Scientist: How does a small protein grip a surface where exposed aromatic and aliphatic side chains lie among charges and open backbone groups? It has to cover the greasy parts while leaving the polar ones with partners. The target is a bacterial DNA-binding protein of the MmcQ/YjbR family.

Target sequence: MSRKGEQVMEQLLAAALKYPGAHEDHPWGETVVKVKGKIFLFLSLLGRSDGGAFFGCSMKLPHSRGSALMLLPFVHPMAYGLGKSGWVSARFKKGDVPPLPLLLQWLDESYRAVAPKKLVATLSPGARSASTSSRRRPR

Starting minibinder: MTEKEIKEAFEKIKEKFPEKKLEIDFEEGGEFYIFDKDEGPLASYTDYDEDYVKEKFERYVKYLEQ

Here is the predicted structure of the unmutated complex.
Amino acid sequence: MSRKGEQVMEQLLAAALKYPGAHEDHPWGETVVKVKGKIFLFLSLLGRSDGGAFFGCSMKLPHSRGSALMLLPFVHPMAYGLGKSGWVSARFKKGDVPPLPLLLQWLDESYRAVAPKKLVATLSPGARSASTSSRRRPR
Amino acid sequence: MTEKEIKEAFEKIKEKFPEKKLEIDFEEGGEFYIFDKDEGPLASYTDYDEDYVKEKFERYVKYLEQ
Repeated sequence: MSRKGEQVMEQLLAAALKYPGAHEDHPWGETVVKVKGKIFLFLSLLGRSDGGAFFGCSMKLPHSRGSALMLLPFVHPMAYGLGKSGWVSARFKKGDVPPLPLLLQWLDESYRAVAPKKLVATLSPGARSASTSSRRRPR
Repeated sequence: MTEKEIKEAFEKIKEKFPEKKLEIDFEEGGEFYIFDKDEGPLASYTDYDEDYVKEKFERYVKYLEQ
């Protein structure tokens, strides 16, 4: 993993840990970020030095998965069960600079897909639950 | 380690923790994933080195036992 790629992944991790109820864990040695026992960010540090090596992340993207797989060469589907649930893998080679702004947008989508709706409702506007007072604006 | 040997070691972990929904999936090119259907992705590997795989499997067993 390149130094710039490492920095992007560190920034992505730092951003993930700022979400409500988020915590870091290493169930298998690699880094995950969980909310209420469910993972919304998985960081992969898989490395092969022969030009086939990659590093990256996996996130749950129920809305962006289809277009991401179609349009972005670094996006790969995940295993059957995870793929059906909207999970994708973003894989980068040594020397790549991952697109942090896009990954941060995906991070927000992943958190909103995984976290309990009550926690999602505490986030800034930009999701369905961000429609302020929708439950308190009866007609 | 061969794919068969990895699957056999993985099945021992599944048997030890039957309440977990652990799955393993092998991709073309020698990669594999370990995930839990409820929790999400736990690991991915591109190397079938026996010592490396055994270390990672033992680490996960210890994680589950804590």

Colleague: The structures and binding effects here may be plausible, but all are computed and none is measured. At the start, the binder's third strand pairs with the backbone of target Ile39 and sets its Pro41 against target Phe42, Met78, Leu82 and Trp87. Several binder side chains surround target Trp28, and two glutamates meet target Arg91.

Scientist: What do the binder mutations Asp25→Glu and Tyr52→Lys do?

Colleague: The mutant outperforms the start in silico and becomes the working design. On the first strand, Asp25 rested against target Ala79. Glutamate, one carbon longer, also reaches Tyr80 and hydrogen bonds to the backbone of Tyr80 and Gly81. Position 52, in the second helix, has no steady contact either way. The extra reach may help, though the mutations aren't separated.

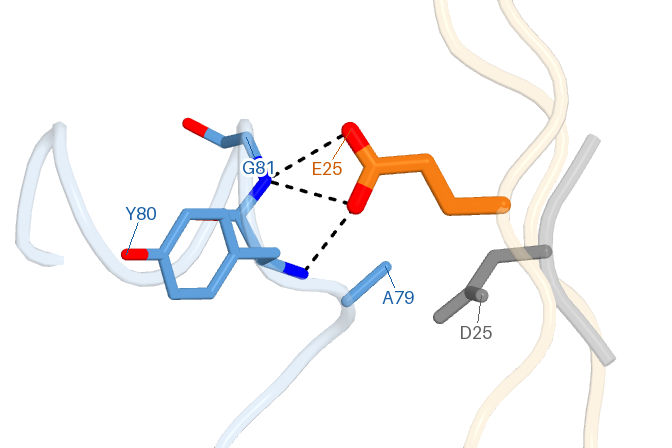
Binder Asp25→Glu beside target Ala79, Tyr80 and Gly81, with the old side chain gray, the new one orange and target residues blue. Throughout, dashed lines are the polar contacts of just the one model drawn; the text goes by what most predictions agree on, which may be fewer bonds.

Scientist: And Glu39→Ile, Tyr45→Phe and Thr46→Pro together?

Colleague: This mutant is far more likely to bind, by the model, and all three carry forward. Binder position 39 gives up a salt bridge to target Lys34 but keeps its backbone pairing and packing with target Ile39. Tyr45 only grazed target Leu46, whereas Phe45 lies against Trp28. In the following loop, Pro46 trades threonine's hydrogen bond to target Gly47 for packing on Leu46 and Gly47 and a backbone bond to Arg48. Better nonpolar coverage is a plausible shared explanation.

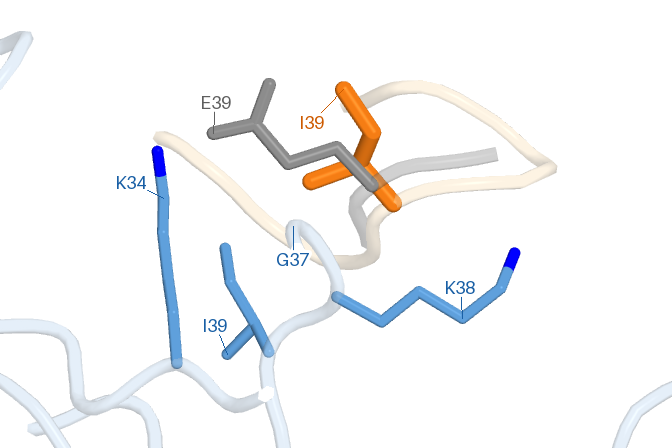
Binder Glu39→Ile with target Lys34, Gly37, Lys38 and Ile39.

Scientist: What about Ile39→Thr alone?

Colleague: It underperforms in silico, so isoleucine stays. Threonine keeps the backbone hydrogen bond but loses the packing against target Ile39. Both residues are beta-branched and suit a strand, which suggests that isoleucine's larger hydrocarbon surface matters.

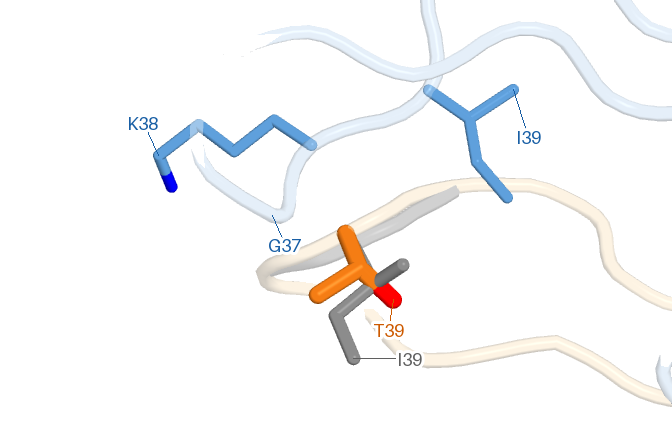
Binder Ile39→Thr near target Gly37, Lys38 and Ile39.

Scientist: Suppose we combine Glu27→Leu, Phe57→Met and Arg59→Met.

Colleague: By the model, binding becomes much less likely. Position 27 has only glancing contacts before and after in this comparison. In the second helix, Met57 still touches target Trp28, but without an aromatic ring, and Met59 keeps target Gly29 while losing arginine's contact with Trp28. Thinner cover on the tryptophan may contribute, as may the lost charge at 27.

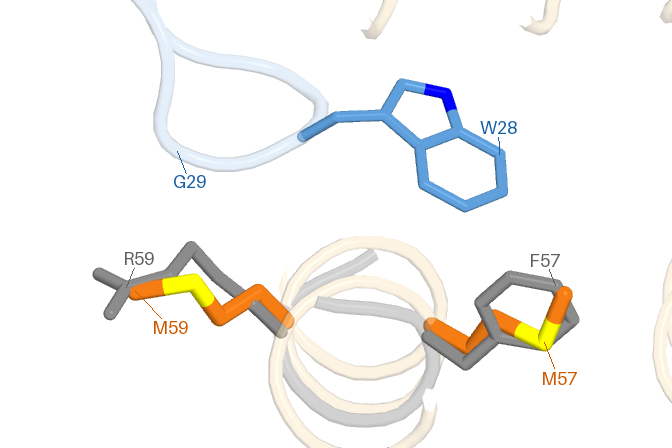
Binder Arg59→Met and Phe57→Met beside target Trp28 and Gly29.

Scientist: How do Pro41→Tyr and Arg59→Asp fare?

Colleague: They underperform badly in silico, and no reliable bound arrangement emerges. Pro41 fitted against four hydrophobic target residues, where tyrosine may be too large. Aspartate also replaces the long side chain that lay along target Trp28 and Gly29. Either could be responsible.

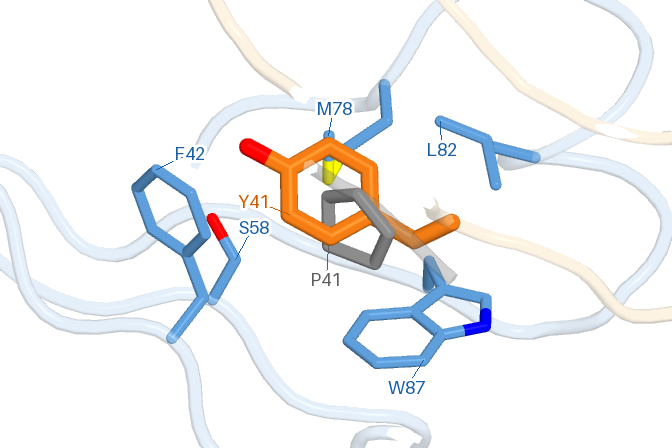
Binder Pro41→Tyr among target Phe42, Ser58, Met78, Leu82 and Trp87.

Scientist: What happens with Phe35→Val and Tyr60→Val?

Colleague: That pair is much less likely to bind, by the model. On the second strand, Val35 keeps target Leu82 but loses Gly81. In the helix, Val60 keeps target Trp28 but loses Pro27. Binder Ile34 and Phe45 also come off Trp28. Valine probably cannot span the surfaces that the rings covered.

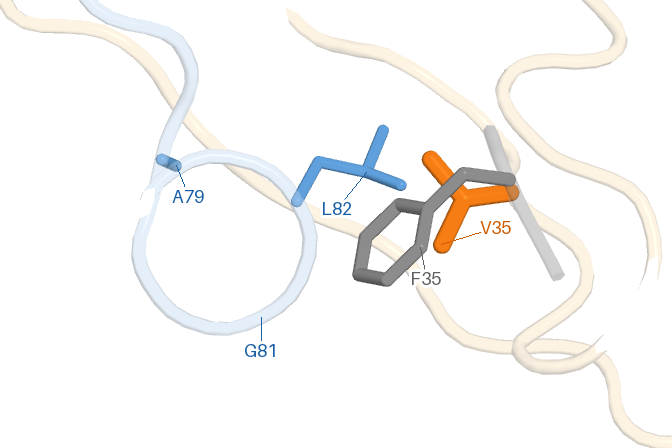
Binder Phe35→Val with target Ala79, Gly81 and Leu82.

Scientist: And Pro41→Phe with Lys56→His?

Colleague: The mutant falls far short of the working design in silico, with no dependable placement on the target. Phenylalanine may crowd the hydrophobic patch that held proline. Histidine, shorter and mostly neutral, is also a poor substitute in Lys56's salt bridge to target Glu30.

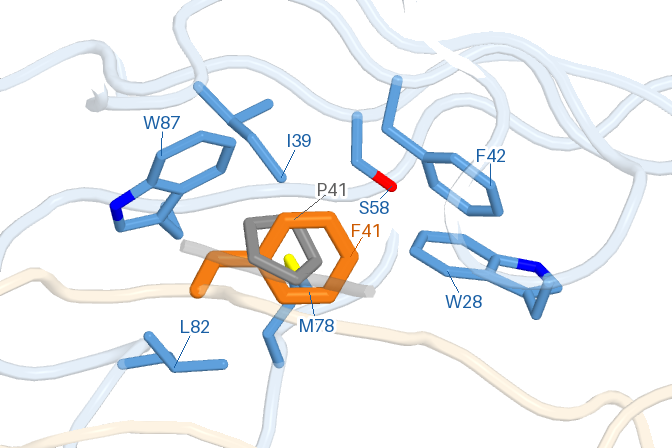
Binder Pro41→Phe amid target Trp28, Ile39, Phe42, Ser58, Met78, Leu82 and Trp87.

Scientist: What if Asp49→Pro accompanies Lys56→Gly?

Colleague: Binding is far less likely, by the model. Loop residue Asp49 only brushed target Ser49, and proline has no steady contact. Gly56 loses the salt bridge to target Glu30 and merely skims Trp28. Glycine may loosen the helix too. A new salt bridge from binder Asp47 to target Arg48 evidently doesn't compensate.

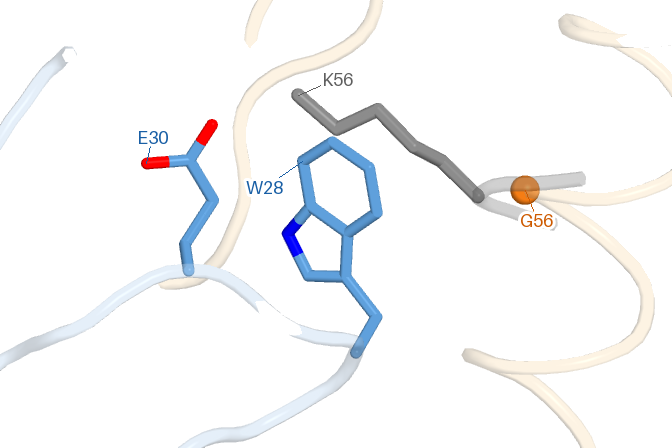
Binder Lys56→Gly beside target Trp28 and Glu30.

Scientist: How about Ala43→Glu and Tyr63→Leu?

Colleague: They underperform severely in silico, leaving the binder's position uncertain. Ala43, on the third strand, sat against target Trp28, and glutamate would bring bulk and a negative charge close to target Glu30. Tyr63 packed on target Asp25 and Pro27 and hydrogen bonded to that aspartate, a bond leucine's side chain cannot make.

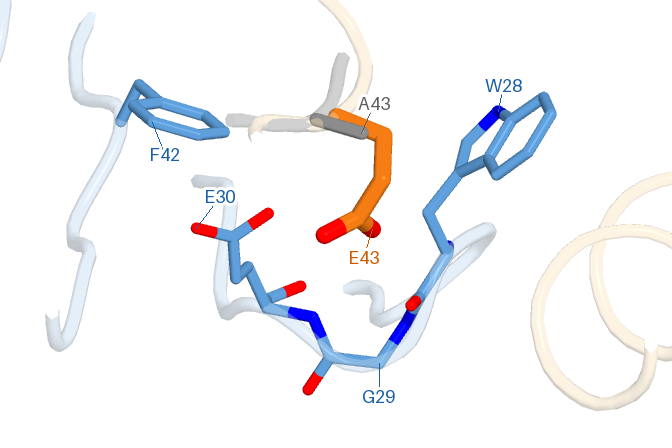
Binder Ala43→Glu, laid onto the earlier design's pose, with target Trp28, Gly29, Glu30 and Phe42.

Scientist: What does Glu25→Trp do by itself?

Colleague: It makes binding much less likely, by the model. Glutamate lay against target Ala79, and tryptophan spreads over Pro77, Met78 and Ala79, so wider contact is no guarantee. Binder Tyr33 loses its hydrogen bond to target Arg91. The ring may disturb its neighbours, and it lacks a carboxylate to accept bonds from the target backbone.

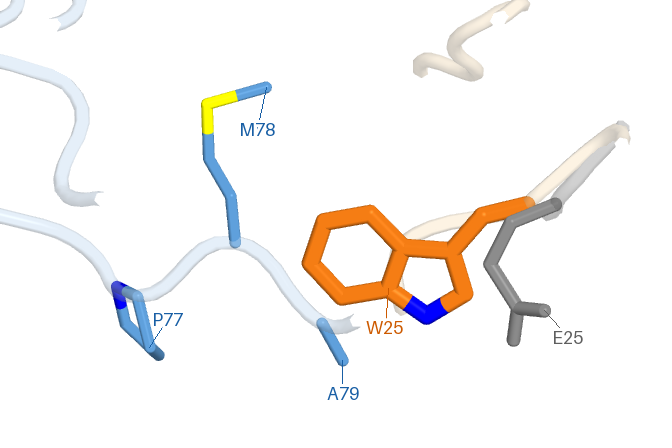
Binder Glu25→Trp against target Pro77, Met78 and Ala79.

Scientist: And the combination of Asp38→Trp, Ala43→His and Asp49→Asn?

Colleague: It heavily underperforms in silico, and no convincing complex forms. Loop residue Asp38 made a backbone hydrogen bond to target Lys38, while Asp49 hardly touched the target. Histidine may not fit where Ala43 met target Trp28, but three simultaneous mutations leave the cause open.

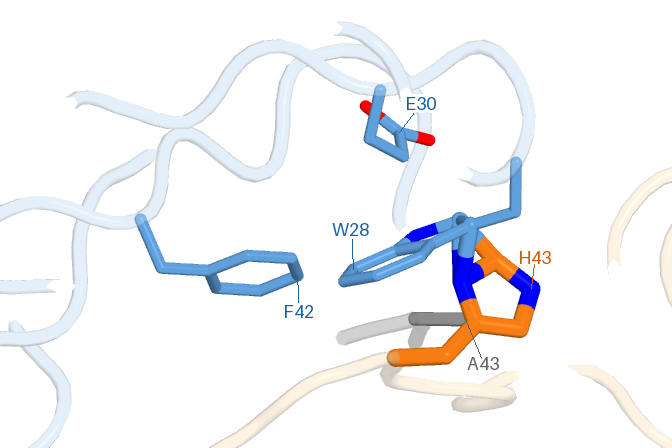
Binder Ala43→His near target Trp28, Glu30 and Phe42.

Scientist: What comes of Lys37→Arg with Ala43→Ile?

Colleague: By the model, this mutant is far less likely to bind. Lys37, in a loop, scarcely reached target Gly81, and arginine finds no steady partner. Ile43 still touches target Trp28, but binder Ile34 and Phe45 no longer do. A larger residue at 43 may prop the tryptophan away from its other partners, which would also fit the glutamate and histidine mutants.

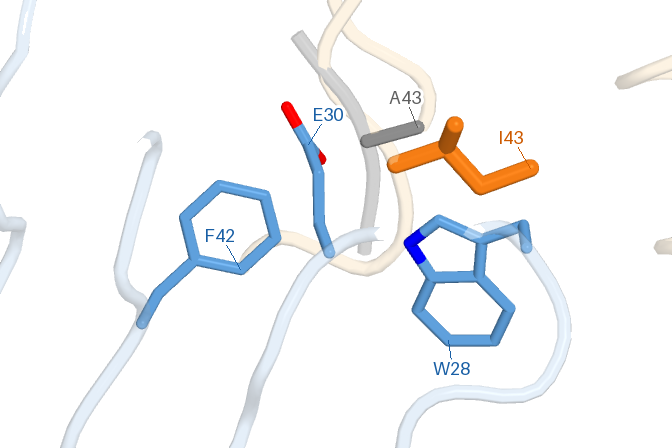
Binder Ala43→Ile with target Trp28, Glu30 and Phe42.

Scientist: Take Glu31→Lys, Lys56→Ala and Tyr60→Ile.

Colleague: That mutant underperforms by a wide margin in silico, with no trustworthy pose. On the second strand, Glu31 formed a salt bridge with target Arg91, which lysine would be expected to repel. Alanine cannot bridge to target Glu30, and isoleucine replaces the ring that covered target Pro27 and Trp28. The blame can't be apportioned.

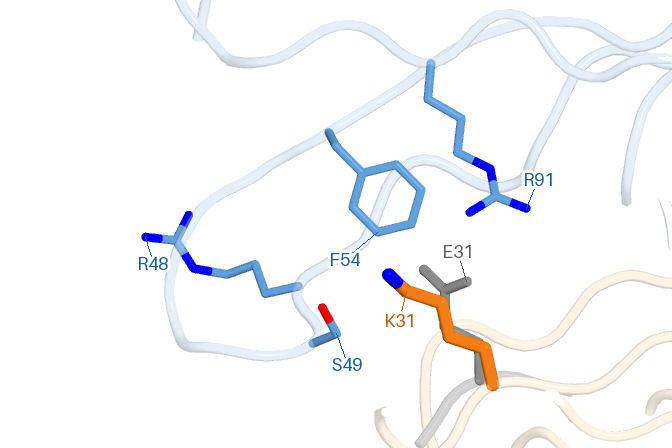
Binder Glu31→Lys near target Arg48, Ser49, Phe54 and Arg91.

Scientist: What about Tyr33→Glu?

Colleague: It outperforms the working design in silico and takes its place. Tyr33, on the second strand, hydrogen bonded to target Arg91. Glutamate only lightly touches Met78, Ala79 and Arg91, while binder Phe35 gains contact with Ala79. The contacts don't explain the gain well, though extra negative charge near the arginine may help. The tyrosine's bond is evidently dispensable, so its loss in earlier mutants may have been incidental.

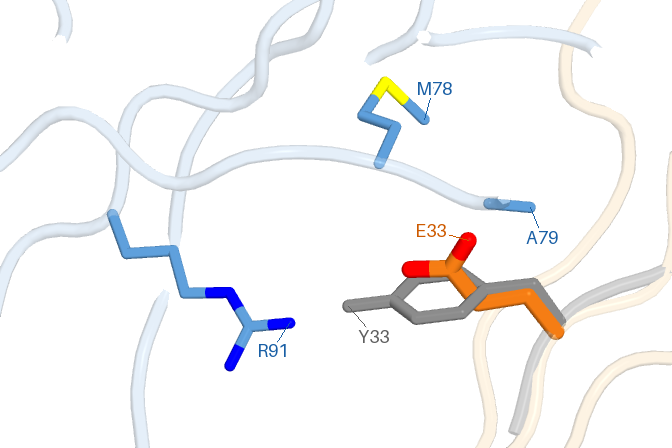
Binder Tyr33→Glu beside target Met78, Ala79 and Arg91.

Scientist: And Glu31→Gln with Pro41→Val?

Colleague: Binding is much less likely, by the model, and the binder has no well-defined placement. Glutamine removes the charge that paired with target Arg91. Valine is close to proline in size, so bulk may not be the whole story at 41. Proline's ring shape or backbone restraint could matter, although every replacement so far has come with another mutation.

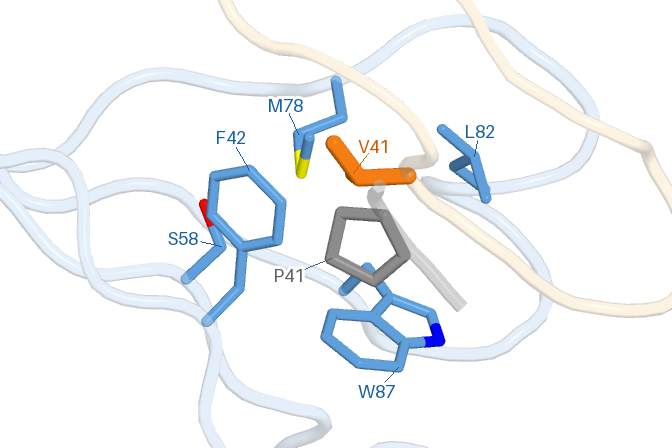
Binder Pro41→Val among target Phe42, Ser58, Met78, Leu82 and Trp87.

Scientist: How do Leu22→Arg, Ile39→His and Leu42→Phe turn out?

Colleague: They underperform greatly in silico, without a credible docked structure. Binder Leu22 and Leu42 had only marginal contacts, including with target Trp28, so replacing them might upset the binder's own packing. Histidine puts a polar ring where isoleucine met target Ile39. That agrees with the threonine result without isolating the cause.

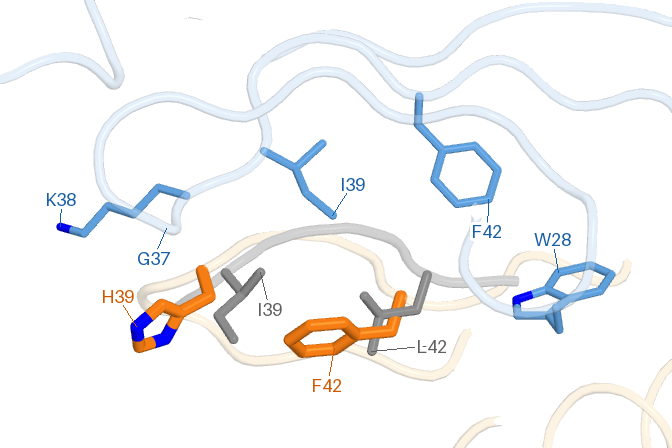
Binder Ile39→His and Leu42→Phe with target Trp28, Gly37, Lys38, Ile39 and Phe42.

Scientist: What does Glu27→Leu do on its own?

Colleague: It leaves the design far less likely to bind, by the model. In this working design, Glu27 on the first strand forms a salt bridge with target Arg91, whereas leucine just brushes Ala79. Binder Ile34 also loses target Trp28, and Ser44 loses its backbone bond to target Glu30. The charge seems to help seat the binder, so this mutation may also have hurt the earlier triple mutant containing it.

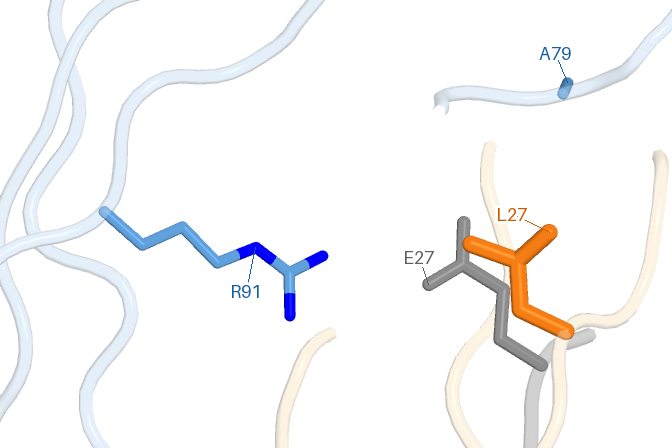
Binder Glu27→Leu near target Ala79 and Arg91.

Scientist: And Ser44→Ile?

Colleague: The mutant performs about the same in silico, so serine stays. Both residues make the third strand's backbone hydrogen bond to target Glu30 and touch target Phe42. Isoleucine adds contact with target Leu46, to no clear benefit. The backbone may matter more than the side chain here.

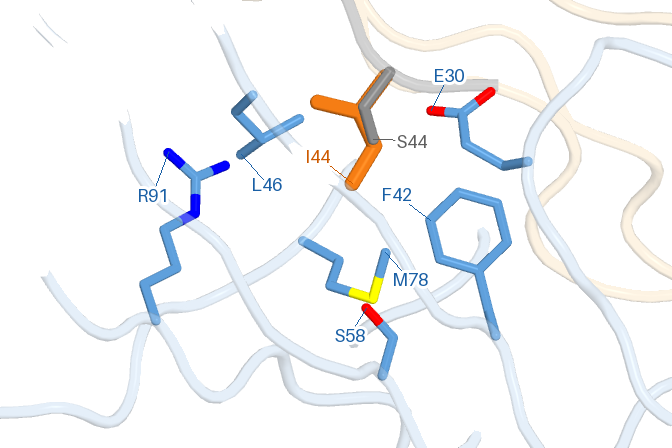
Binder Ser44→Ile with target Glu30, Phe42, Leu46, Ser58, Met78 and Arg91.

Scientist: Which design comes out best overall?

Colleague: The one carrying Asp25→Glu, Tyr33→Glu, Glu39→Ile, Tyr45→Phe, Thr46→Pro and Tyr52→Lys. It far outperforms the start in silico, and its interface is confidently predicted.

Final sequence: MTEKEIKEAFEKIKEKFPEKKLEIEFEEGGEFEIFDKDIGPLASFPDYDEDKVKEKFERYVKYLEQ

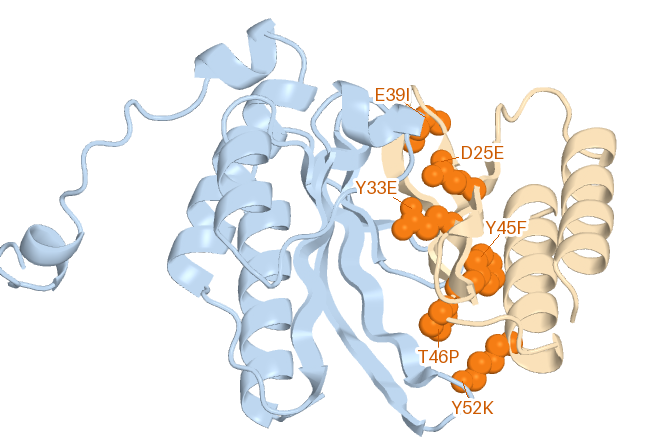
The whole final complex, with the target pale blue, the binder pale orange and side chains that differ from the start as orange spheres.

Scientist: So what does this target want from a binder?

Colleague: The predictions favor a closely fitted nonpolar centre. Binder Pro41 sits against target Phe42, Met78, Leu82 and Trp87, with Phe35 nearby on Ala79 and Leu82. Target Trp28 is enclosed by a small Ala43 together with Ile34, Phe45, Phe57, Arg59 and Tyr60. Binder positions 38, 39, 44 and 46 supply backbone hydrogen bonds, with a hydrophobic isoleucine preferred at 39.

Around that centre, they favor binder glutamates at 27, 31 and 33 near target Arg91, Glu25 reaching the backbone of target Tyr80, Lys56 opposite target Glu30, and Tyr63 bonding to target Asp25. They disfavor tryptophan at 25, threonine at 39 and leucine at 27. On the less direct evidence of combined mutations, they also argue against replacing Pro41, enlarging Ala43, shrinking the aromatic side chains or removing the charges at 31 and 56.